The target is a redoxin domain-containing protein from Actinomycetes.

Target sequence: IRGLHCPVCRKQLSELDKRLTDLREAGVGRVVAVSMESAERSAQLVEQWHLDNLPVAHGLSEEAARDWGLHLSHAIKDGEPDVFNEPGMFVLDQDGTLFWSSVASMPFGRPAVDDLIAGLRFVQKHDYPARGAA

Starting binder, a nanobody numbered sequentially from its first residue: QVQLVESGGRLVQTGGSLRLSCAASGDISSIYLEGWFRQAPGKEREFVAAILVSLGVTYYADSVAGRFTISRDNAKNTVALQMNSLKPEDTAIYYCAANKFIGRGRYYKYWGQGTQVTVSS

A model of the two together, with the target as the first chain:
Amino acid sequence: IRGLHCPVCRKQLSELDKRLTDLREAGVGRVVAVSMESAERSAQLVEQWHLDNLPVAHGLSEEAARDWGLHLSHAIKDGEPDVFNEPGMFVLDQDGTLFWSSVASMPFGRPAVDDLIAGLRFVQKHDYPARGAA
Amino acid sequence: QVQLVESGGRLVQTGGSLRLSCAASGDISSIYLEGWFRQAPGKEREFVAAILVSLGVTYYADSVAGRFTISRDNAKNTVALQMNSLKPEDTAIYYCAANKFIGRGRYYKYWGQGTQVTVSS
Repeated sequence: IRGLHCPVCRKQLSELDKRLTDLREAGVGRVVAVSMESAERSAQLVEQWHLDNLPVAHGLSEEAARDWGLHLSHAIKDGEPDVFNEPGMFVLDQDGTLFWSSVASMPFGRPAVDDLIAGLRFVQKHDYPARGAA
Repeated sequence: QVQLVESGGRLVQTGGSLRLSCAASGDISSIYLEGWFRQAPGKEREFVAAILVSLGVTYYADSVAGRFTISRDNAKNTVALQMNSLKPEDTAIYYCAANKFIGRGRYYKYWGQGTQVTVSS
């Protein structure tokens, strides 16, 4: 996620926090949100957004963000960090291999939580393989 | 190209410990995943452990959970497998493996040559 300055991230994480049981039932064992935010701003984010159940990690490096294929942005207004990552979602298999990804250059156009859960349920029900491996 | 070289395989007694190491070289930028696999004679290669390079998240096969520990030294670009409480069933050739983020499905693209681990009764 982009960080504390992002209301779209707030909406997405608030919904994910409420839907962890649905994700577990769809076969997801671990969920974590990650940002380049400092420990202090990440703690503010968790408190202000009432993320009581969703683990939130902080301190993603620029190098790590680039290695995962995330876009980076510079601040364009007050309240934004000097550098931060744009959104990405990564679903990994139990051996760490990539199963499903979505990467955006904008705060918009993220997978909807309902679509993610429905897709994961389909995958679980039909033993659907990872795609996009060509 | 990515080159992976394992070291540290040897003969060890049941209940003993052994540390394997894997050095990565070549075009190692964008490696996100490193792991260990093993293959015993007459058996298929099986997953042992993996680590996400930048996040440090680890994965273990049920057969080794609690006995083996995977770790990574990002400065040296090496990954290690600490193997404790070794059993004869752990006897195998151990392979280091890796993938970059452009991953294809459920496989590791880059593989080492393997190092033999033998656990005596």

Every structure and every effect described here is computed; no experiment has tested any of them.

### Leu33Ser, Phe101Asp, Gly105Met

Three edits are made together. In the starting design, the first template, Leu33 in CDR1 lies against the target's Gly96 and Thr97. Phe101 in CDR3 sits among the target's Trp68, Phe90 and Leu98, while Gly105, also in CDR3, only grazes Thr97 and Leu98. Predicted binding is weaker, and the template stays. Ser33 now hydrogen-bonds to the backbone of Gly96, and the binder's Phe47 gains contact with Gln94, but Asp101 holds nothing steadily and Met105 just brushes Leu98. A likely contributor is the charge at 101, which replaces an aromatic ring in nonpolar surroundings, though the three edits cannot be separated.

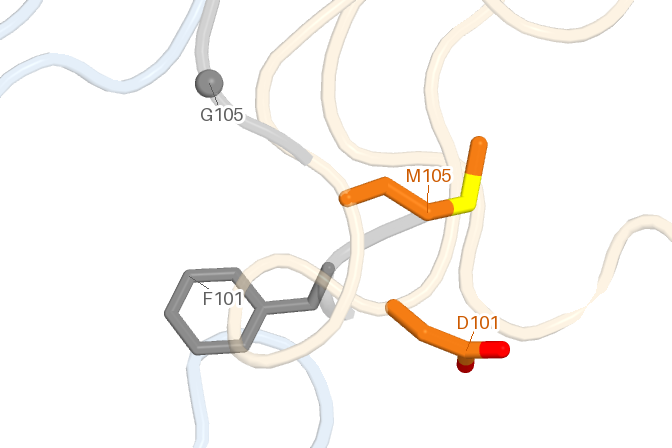
Phe101Asp and Gly105Met, with old side chains gray and new ones orange; the target's residues, blue in these close-ups, are too far away to be drawn. Throughout, dashed lines are the polar contacts of just the one model drawn; only those that persist from model to model count as bonds in the text.

### Phe101Pro

The same CDR3 phenylalanine, in its pocket of Trp68, Phe90 and Leu98, is edited alone, to proline. The mutant is far inferior by the score, so the template is kept. The position of Pro101 cannot be modelled reliably, so its contacts cannot be read. Proline has no aromatic ring and stiffens the backbone, and either change could plausibly disturb this loop.

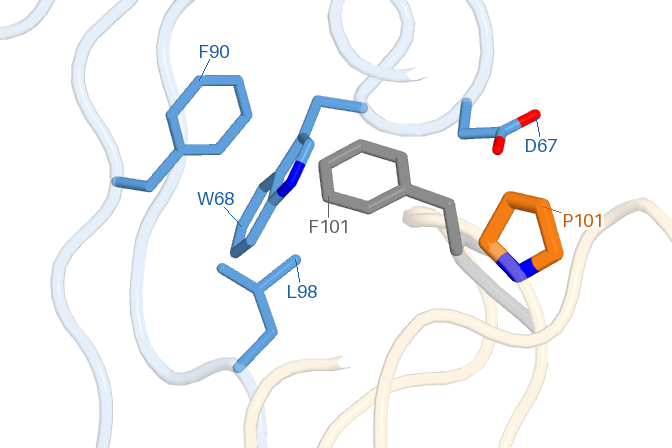
Phe101Pro, with the target's Asp67, Trp68, Phe90 and Leu98.

### Tyr59Phe

Tyr59, in CDR2, rests against the target's Gln94 and Gly96. The edit removes only its hydroxyl group. Predicted binding is stronger, and this mutant becomes the template. The contacts alone do not explain the gain: Phe59 keeps Gly96 but not Gln94, and Tyr32 of the binder loses Trp68. One possible reason is that the hydroxyl has no recorded hydrogen bond to the target, so removing it may spare the cost of burying an unpaired polar group.

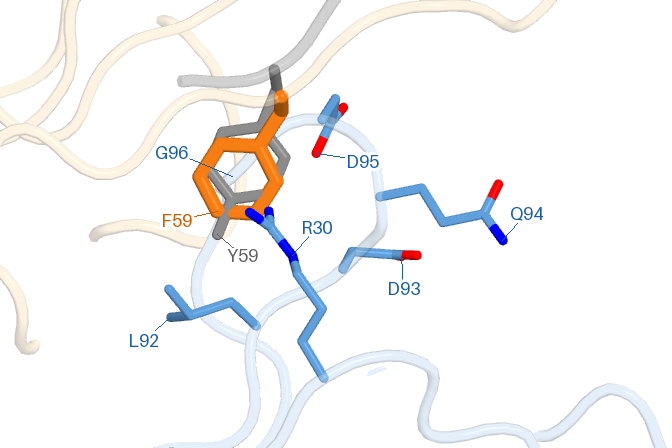
Tyr59Phe, with the target's Arg30, Leu92, Asp93, Gln94, Asp95 and Gly96.

### Leu52Glu, Leu55Ile, Gly105Ser

Two edits fall in CDR2, where Leu52 covers the target's Trp68 and Leu92 and Leu55 also leans on Trp68. The third is in CDR3, where Gly105 shares a backbone-to-backbone hydrogen bond with Leu98. The modelled interaction gets weaker, and the template does not change. Glu52 keeps Trp68 but loses Leu92, Ile55 moves to Val34, and Ser105 preserves the backbone bond. Tyr32 gains a hydrogen bond to Asp67, yet Ser54 loses Ala64 and Ile102 loses Phe90 and Leu98. A charged side chain probably suits this nonpolar patch poorly, but the share of each edit is unknown.

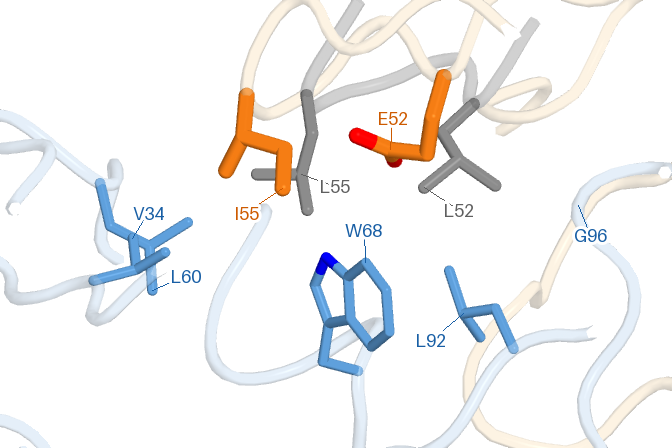
Leu52Glu and Leu55Ile, with the target's Val34, Leu60, Trp68, Leu92 and Gly96.

### Glu34Met, Val57Ile, Gly103Arg

These edits touch CDR1, CDR2 and CDR3 at once. Glu34 makes no steady contact with the target, Val57 grazes Arg30, and Gly103 grazes Leu98. The combination is predicted to be advantageous and is carried forward as the new template. Little changes at the interface: Met34 remains out of contact, Ile57 lightly reaches Val32 as well as Arg30, and Arg103 still only brushes Leu98. Ile57 offers slightly more nonpolar surface, but the contacts do not explain the improvement, and no single edit can be credited.

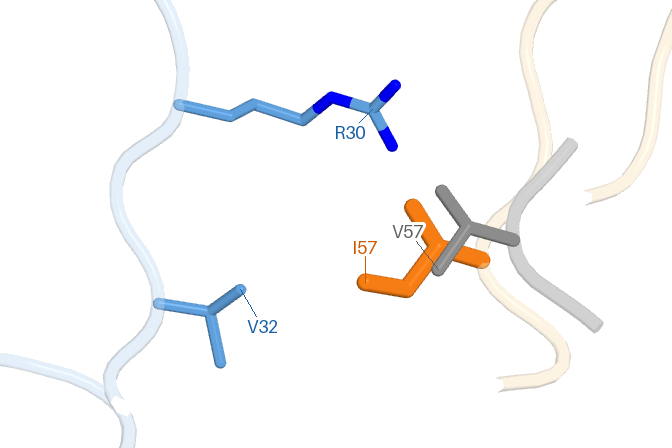
Val57Ile, with the target's Arg30 and Val32.

### Ser54Leu, Phe101His, Arg104Pro

Ser54, in CDR2, lies against the target's Ala64. In the current template's model, the CDR3 residues Phe101 and Arg104 have no steady target contact, unlike in the starting design. The three edits together are predicted to be tolerated, with binding about the same, and the template stands. Leu54 spreads over Glu63, Ala64 and Asp67, and Pro104 meets Leu98, while His101 touches nothing steadily. Elsewhere, Leu52 loses Leu92 and Ile102 exchanges Phe90 for Asp67. Arg106 loses Leu98 but hydrogen-bonds to the backbone of Ala133. Gains and losses may simply offset each other.

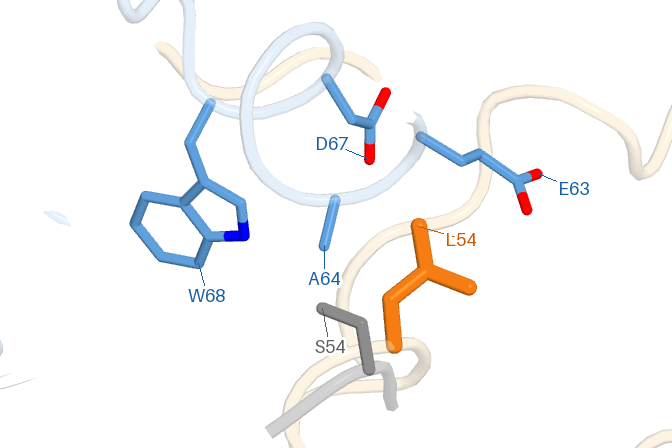
Ser54Leu, with the target's Glu63, Ala64, Asp67 and Trp68.

### Arg104Pro

Now the CDR3 edit at 104 is made alone, replacing an arginine without steady contact. Predicted binding is essentially unchanged, and so is the template. Pro104 sits against the target's Leu98, Arg131 and Gly132. The binder's Lys76 forms a salt bridge with Glu63, and Arg103 hydrogen-bonds to the backbone of Ala133 and Ala134. Against this, Arg106 loses Leu98 and its hydrogen bond to the backbone of Arg131, which may cancel the new contacts.

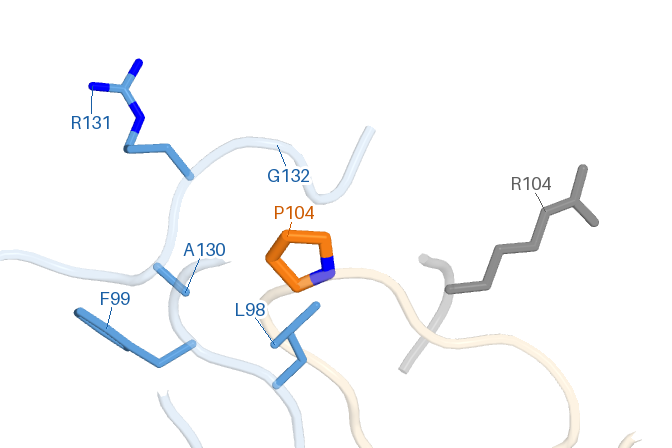
Arg104Pro, with the target's Leu98, Phe99, Ala130, Arg131 and Gly132.

### Leu33Asn, Thr58Ser, Phe59Tyr

Leu33 again lies against Gly96 and Thr97. In CDR2, the backbone of Thr58 hydrogen-bonds to the target's Arg30, and Phe59 contacts Leu92, Gln94 and Gly96. One edit restores the tyrosine at 59. This mutant is far inferior by the score, and the template remains in place. Asn33 hydrogen-bonds to the backbone of Gly96, and Ser58 keeps its bond to Arg30, but Tyr59 merely grazes Gln94. New hydrogen bonds from Ser30 to Asp67 and from Arg106 to the backbone of Leu98 do not rescue the prediction. Lost nonpolar contact at 33 and 59 is a plausible cause, with the shares unresolved.

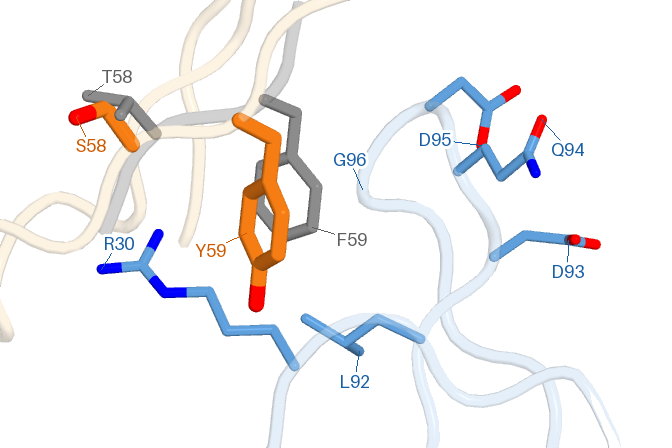
Phe59Tyr and Thr58Ser, with the target's Arg30, Leu92, Asp93, Gln94, Asp95 and Gly96.

### Asn99Leu

Asn99, near the start of CDR3, has no steady target contact. The edit gives it a nonpolar side chain. The modelled interaction weakens, leaving the template as it was. Leu99 does reach Thr97, Tyr32 hydrogen-bonds to the backbone of Leu98, and Phe59 adds Arg30 and Asp95. However, Leu33 loses Thr97, and both Leu55 and Ile102 lose Trp68. The new contact probably comes at the expense of better ones around that tryptophan.

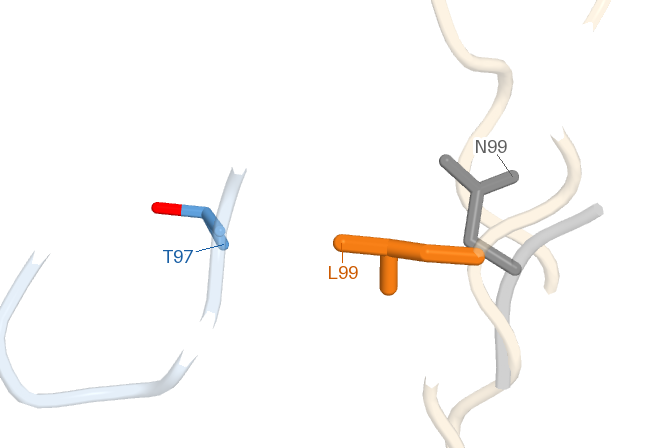
Asn99Leu, with the target's Thr97.

### Leu55Thr

Leu55, in CDR2, rests on the target's Trp68. Threonine is shorter and more polar. The edit is predicted to be severely damaging, and the template is retained. Thr55 only skims Leu60 and Trp68, and new contact between Phe47 and Gln94 does not make up for it. The likely reason is the loss of nonpolar surface against the tryptophan.

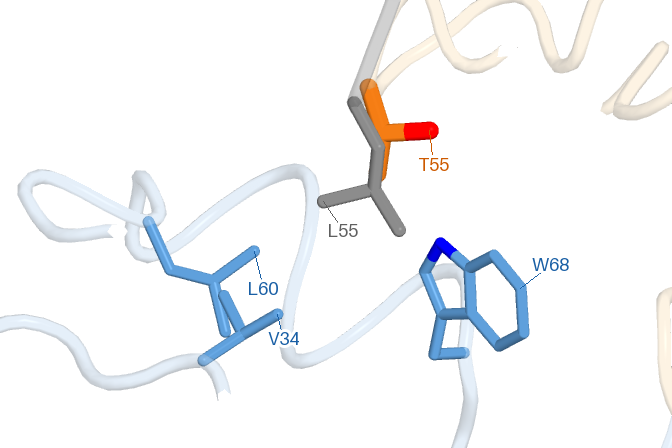
Leu55Thr, with the target's Val34, Leu60 and Trp68.

### Ser29Arg

Ser29, in CDR1, passes close to two acidic target residues, Glu63 and Asp67, with only slight contact. The edit introduces a positive charge. It is predicted to be neutral, and the template stays. Arg29 finds no steady contact, so its charge probably remains largely unused.

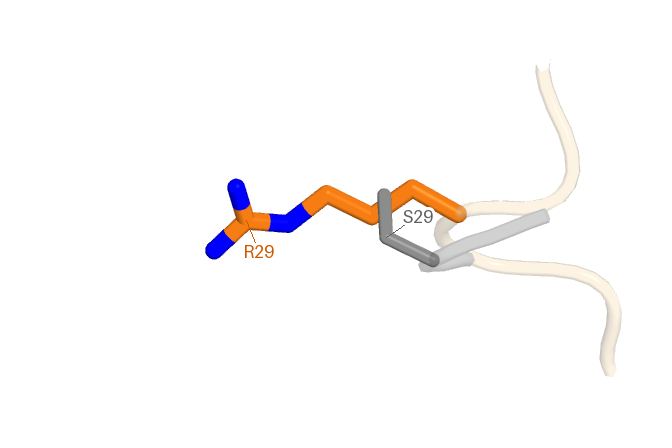
Ser29Arg, with no target residue close enough to be drawn.

### Leu33Pro

Leu33 is edited alone this time, losing the side chain that covers Gly96 and Thr97. Predicted binding is much weaker, and the template holds. Pro33 only skims Gly96, and Ile102 loses Leu98, although Arg103 gains a hydrogen bond to the backbone of Gly69. Proline is smaller and more rigid than leucine, which probably leaves this spot poorly filled.

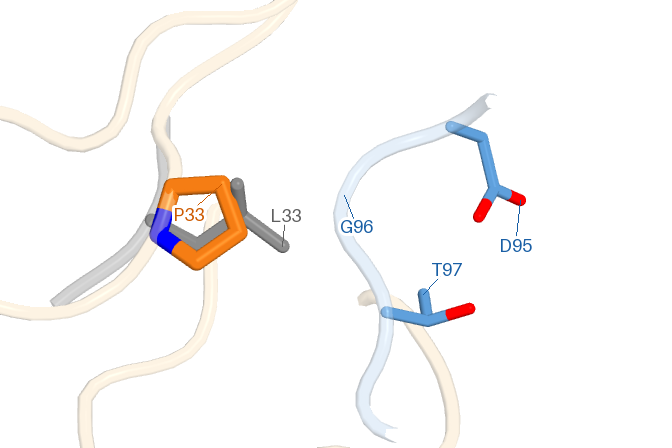
Leu33Pro, with the target's Asp95, Gly96 and Thr97.

### Ile28Thr, Leu33Gly, Phe59Tyr

Ile28, in CDR1, has no steady contact, whereas Leu33 and Phe59 make the contacts already described. The combined mutant is predicted to bind far more weakly, so the template is unchanged. Thr28 still touches nothing steadily, Gly33 loses both Gly96 and Thr97, and Tyr59 keeps Gln94 and Gly96 but not Leu92. Removing the side chain at 33 is a likely contributor, though the edits are not isolated.

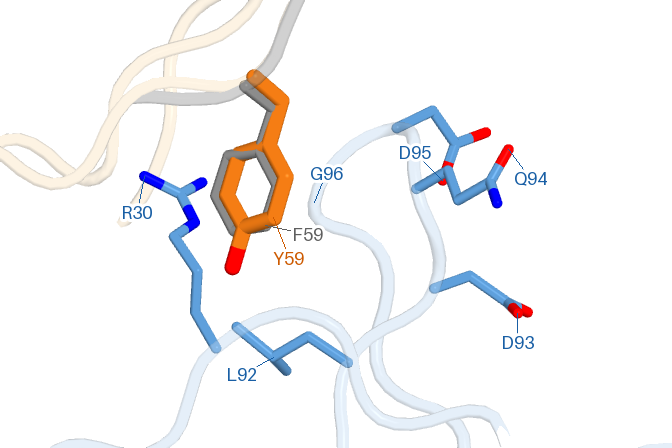
Phe59Tyr, with the target's Arg30, Leu92, Asp93, Gln94, Asp95 and Gly96.

### Arg106Lys

Arg106, in CDR3, lies against the target's Leu98 and Ala133 and hydrogen-bonds to the backbone of Arg131. Lysine keeps the positive charge. The mutant is inferior by the score, and the template remains. Lys106 contacts only Ala130, and the hydrogen bond is gone. Charge alone seems insufficient here; arginine's larger head group, with more hydrogen-bonding capacity, probably matters.

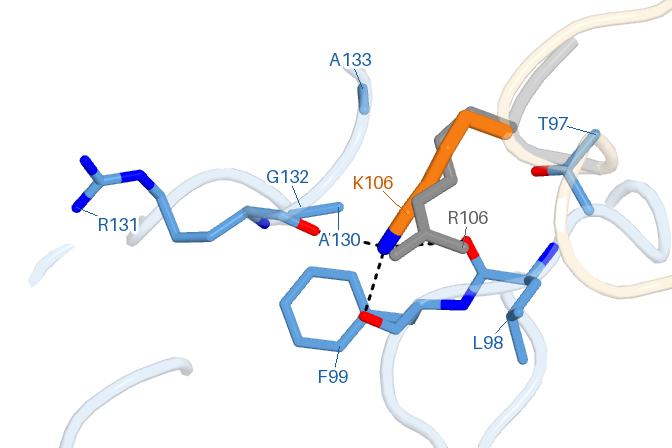
Arg106Lys, with the target's Thr97, Leu98, Phe99, Ala130, Arg131, Gly132 and Ala133.

### Ile57Met

Ile57, in CDR2, grazes Arg30 and Val32. Methionine is nonpolar too, but longer and more flexible. Predicted binding barely moves, and the template is kept. Met57 makes firmer contact with Val32, while Phe59 loses Leu92, so one nonpolar contact may be traded for another.

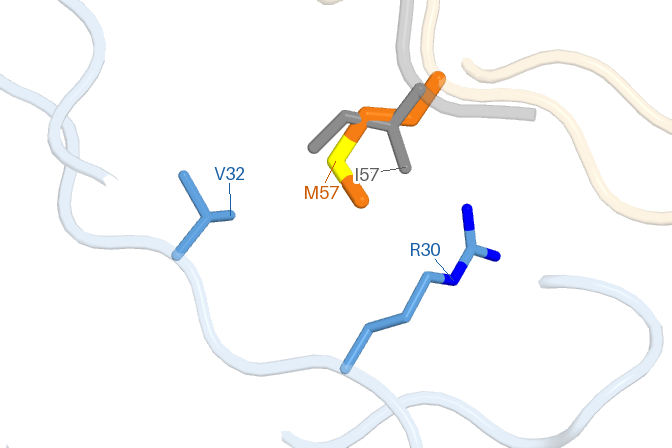
Ile57Met, with the target's Arg30 and Val32.

### Tyr32Gly, Ile57Leu, Phe59Trp

Tyr32, in CDR1, lightly touches Trp68, Gly96, Thr97 and Leu98. It is edited together with Ile57 and Phe59 in CDR2. The modelled interaction is far weaker, and the template stands. Gly32 makes no steady contact, and Leu57 only grazes Val32. Trp59 contacts Leu92, Asp95 and Gly96 and hydrogen-bonds to the backbone of Gln94. Yet Ile102 loses Phe90 and Leu98, and Arg106 loses Leu98. The loss of the ring at 32 may unsettle CDR3, but the edits cannot be told apart.

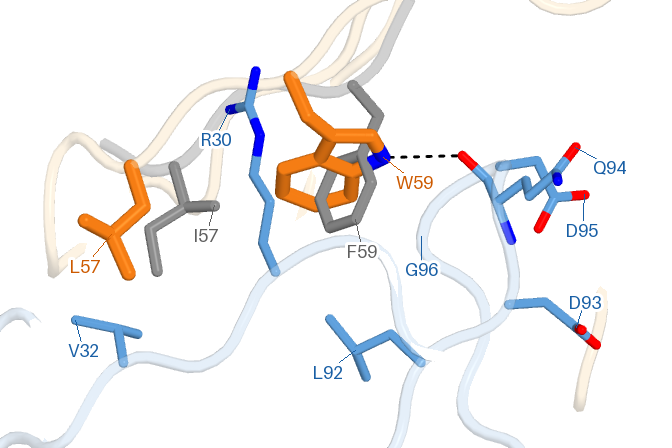
Phe59Trp and Ile57Leu, with the target's Arg30, Val32, Leu92, Asp93, Gln94, Asp95 and Gly96.

### The best design

The overall best is the last template, which carries Tyr59Phe, Glu34Met, Val57Ile and Gly103Arg. Its predicted binding is far stronger than the starting design's.

Final sequence: QVQLVESGGRLVQTGGSLRLSCAASGDISSIYLMGWFRQAPGKEREFVAAILVSLGITFYADSVAGRFTISRDNAKNTVALQMNSLKPEDTAIYYCAANKFIRRGRYYKYWGQGTQVTVSS

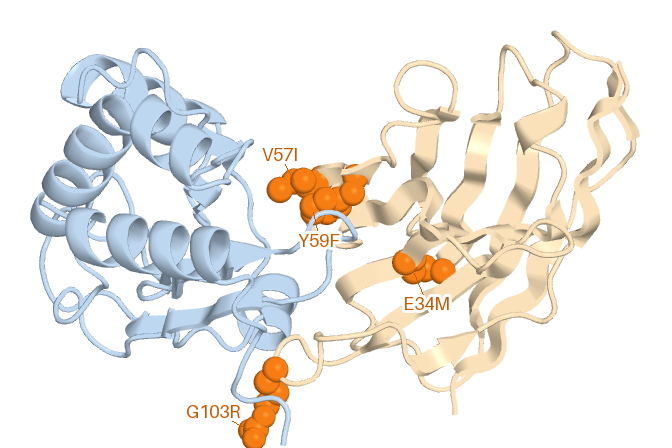
The whole final complex, with the target pale blue, the binder pale orange, and the side chains that differ from the start shown as orange spheres.

### What this target wants from a binder

The predictions favor a nonpolar surface built around the target's Trp68, Phe90, Leu92 and Leu98. In the final model, Leu52, Leu55 and Ile102 of the binder supply much of it. Leucine at 55 has the clearest support, since threonine alone is severely damaging; the case against a charge at 52 rests on a combined mutant.

Beside this patch, position 33 favors leucine against Gly96 and Thr97. Proline alone fails badly, and serine, asparagine and glycine appear only in weaker combinations. Position 59 favors phenylalanine over tyrosine, while tryptophan remains doubtful because it was not tested alone. At 106, arginine is preferred to lysine, combining nonpolar contact with a hydrogen bond to the target's backbone.

Other positions are more permissive. Isoleucine and methionine score alike at 57, as do serine and arginine at 29, and arginine and proline at 104. Position 101 depends on context: proline is very damaging in the starting design, yet histidine is tolerated, within a combination, once Phe101 has no steady contact. What the predictions advise against is polar or shortened side chains facing Trp68, and new contacts, such as Leu99's, that cost established ones.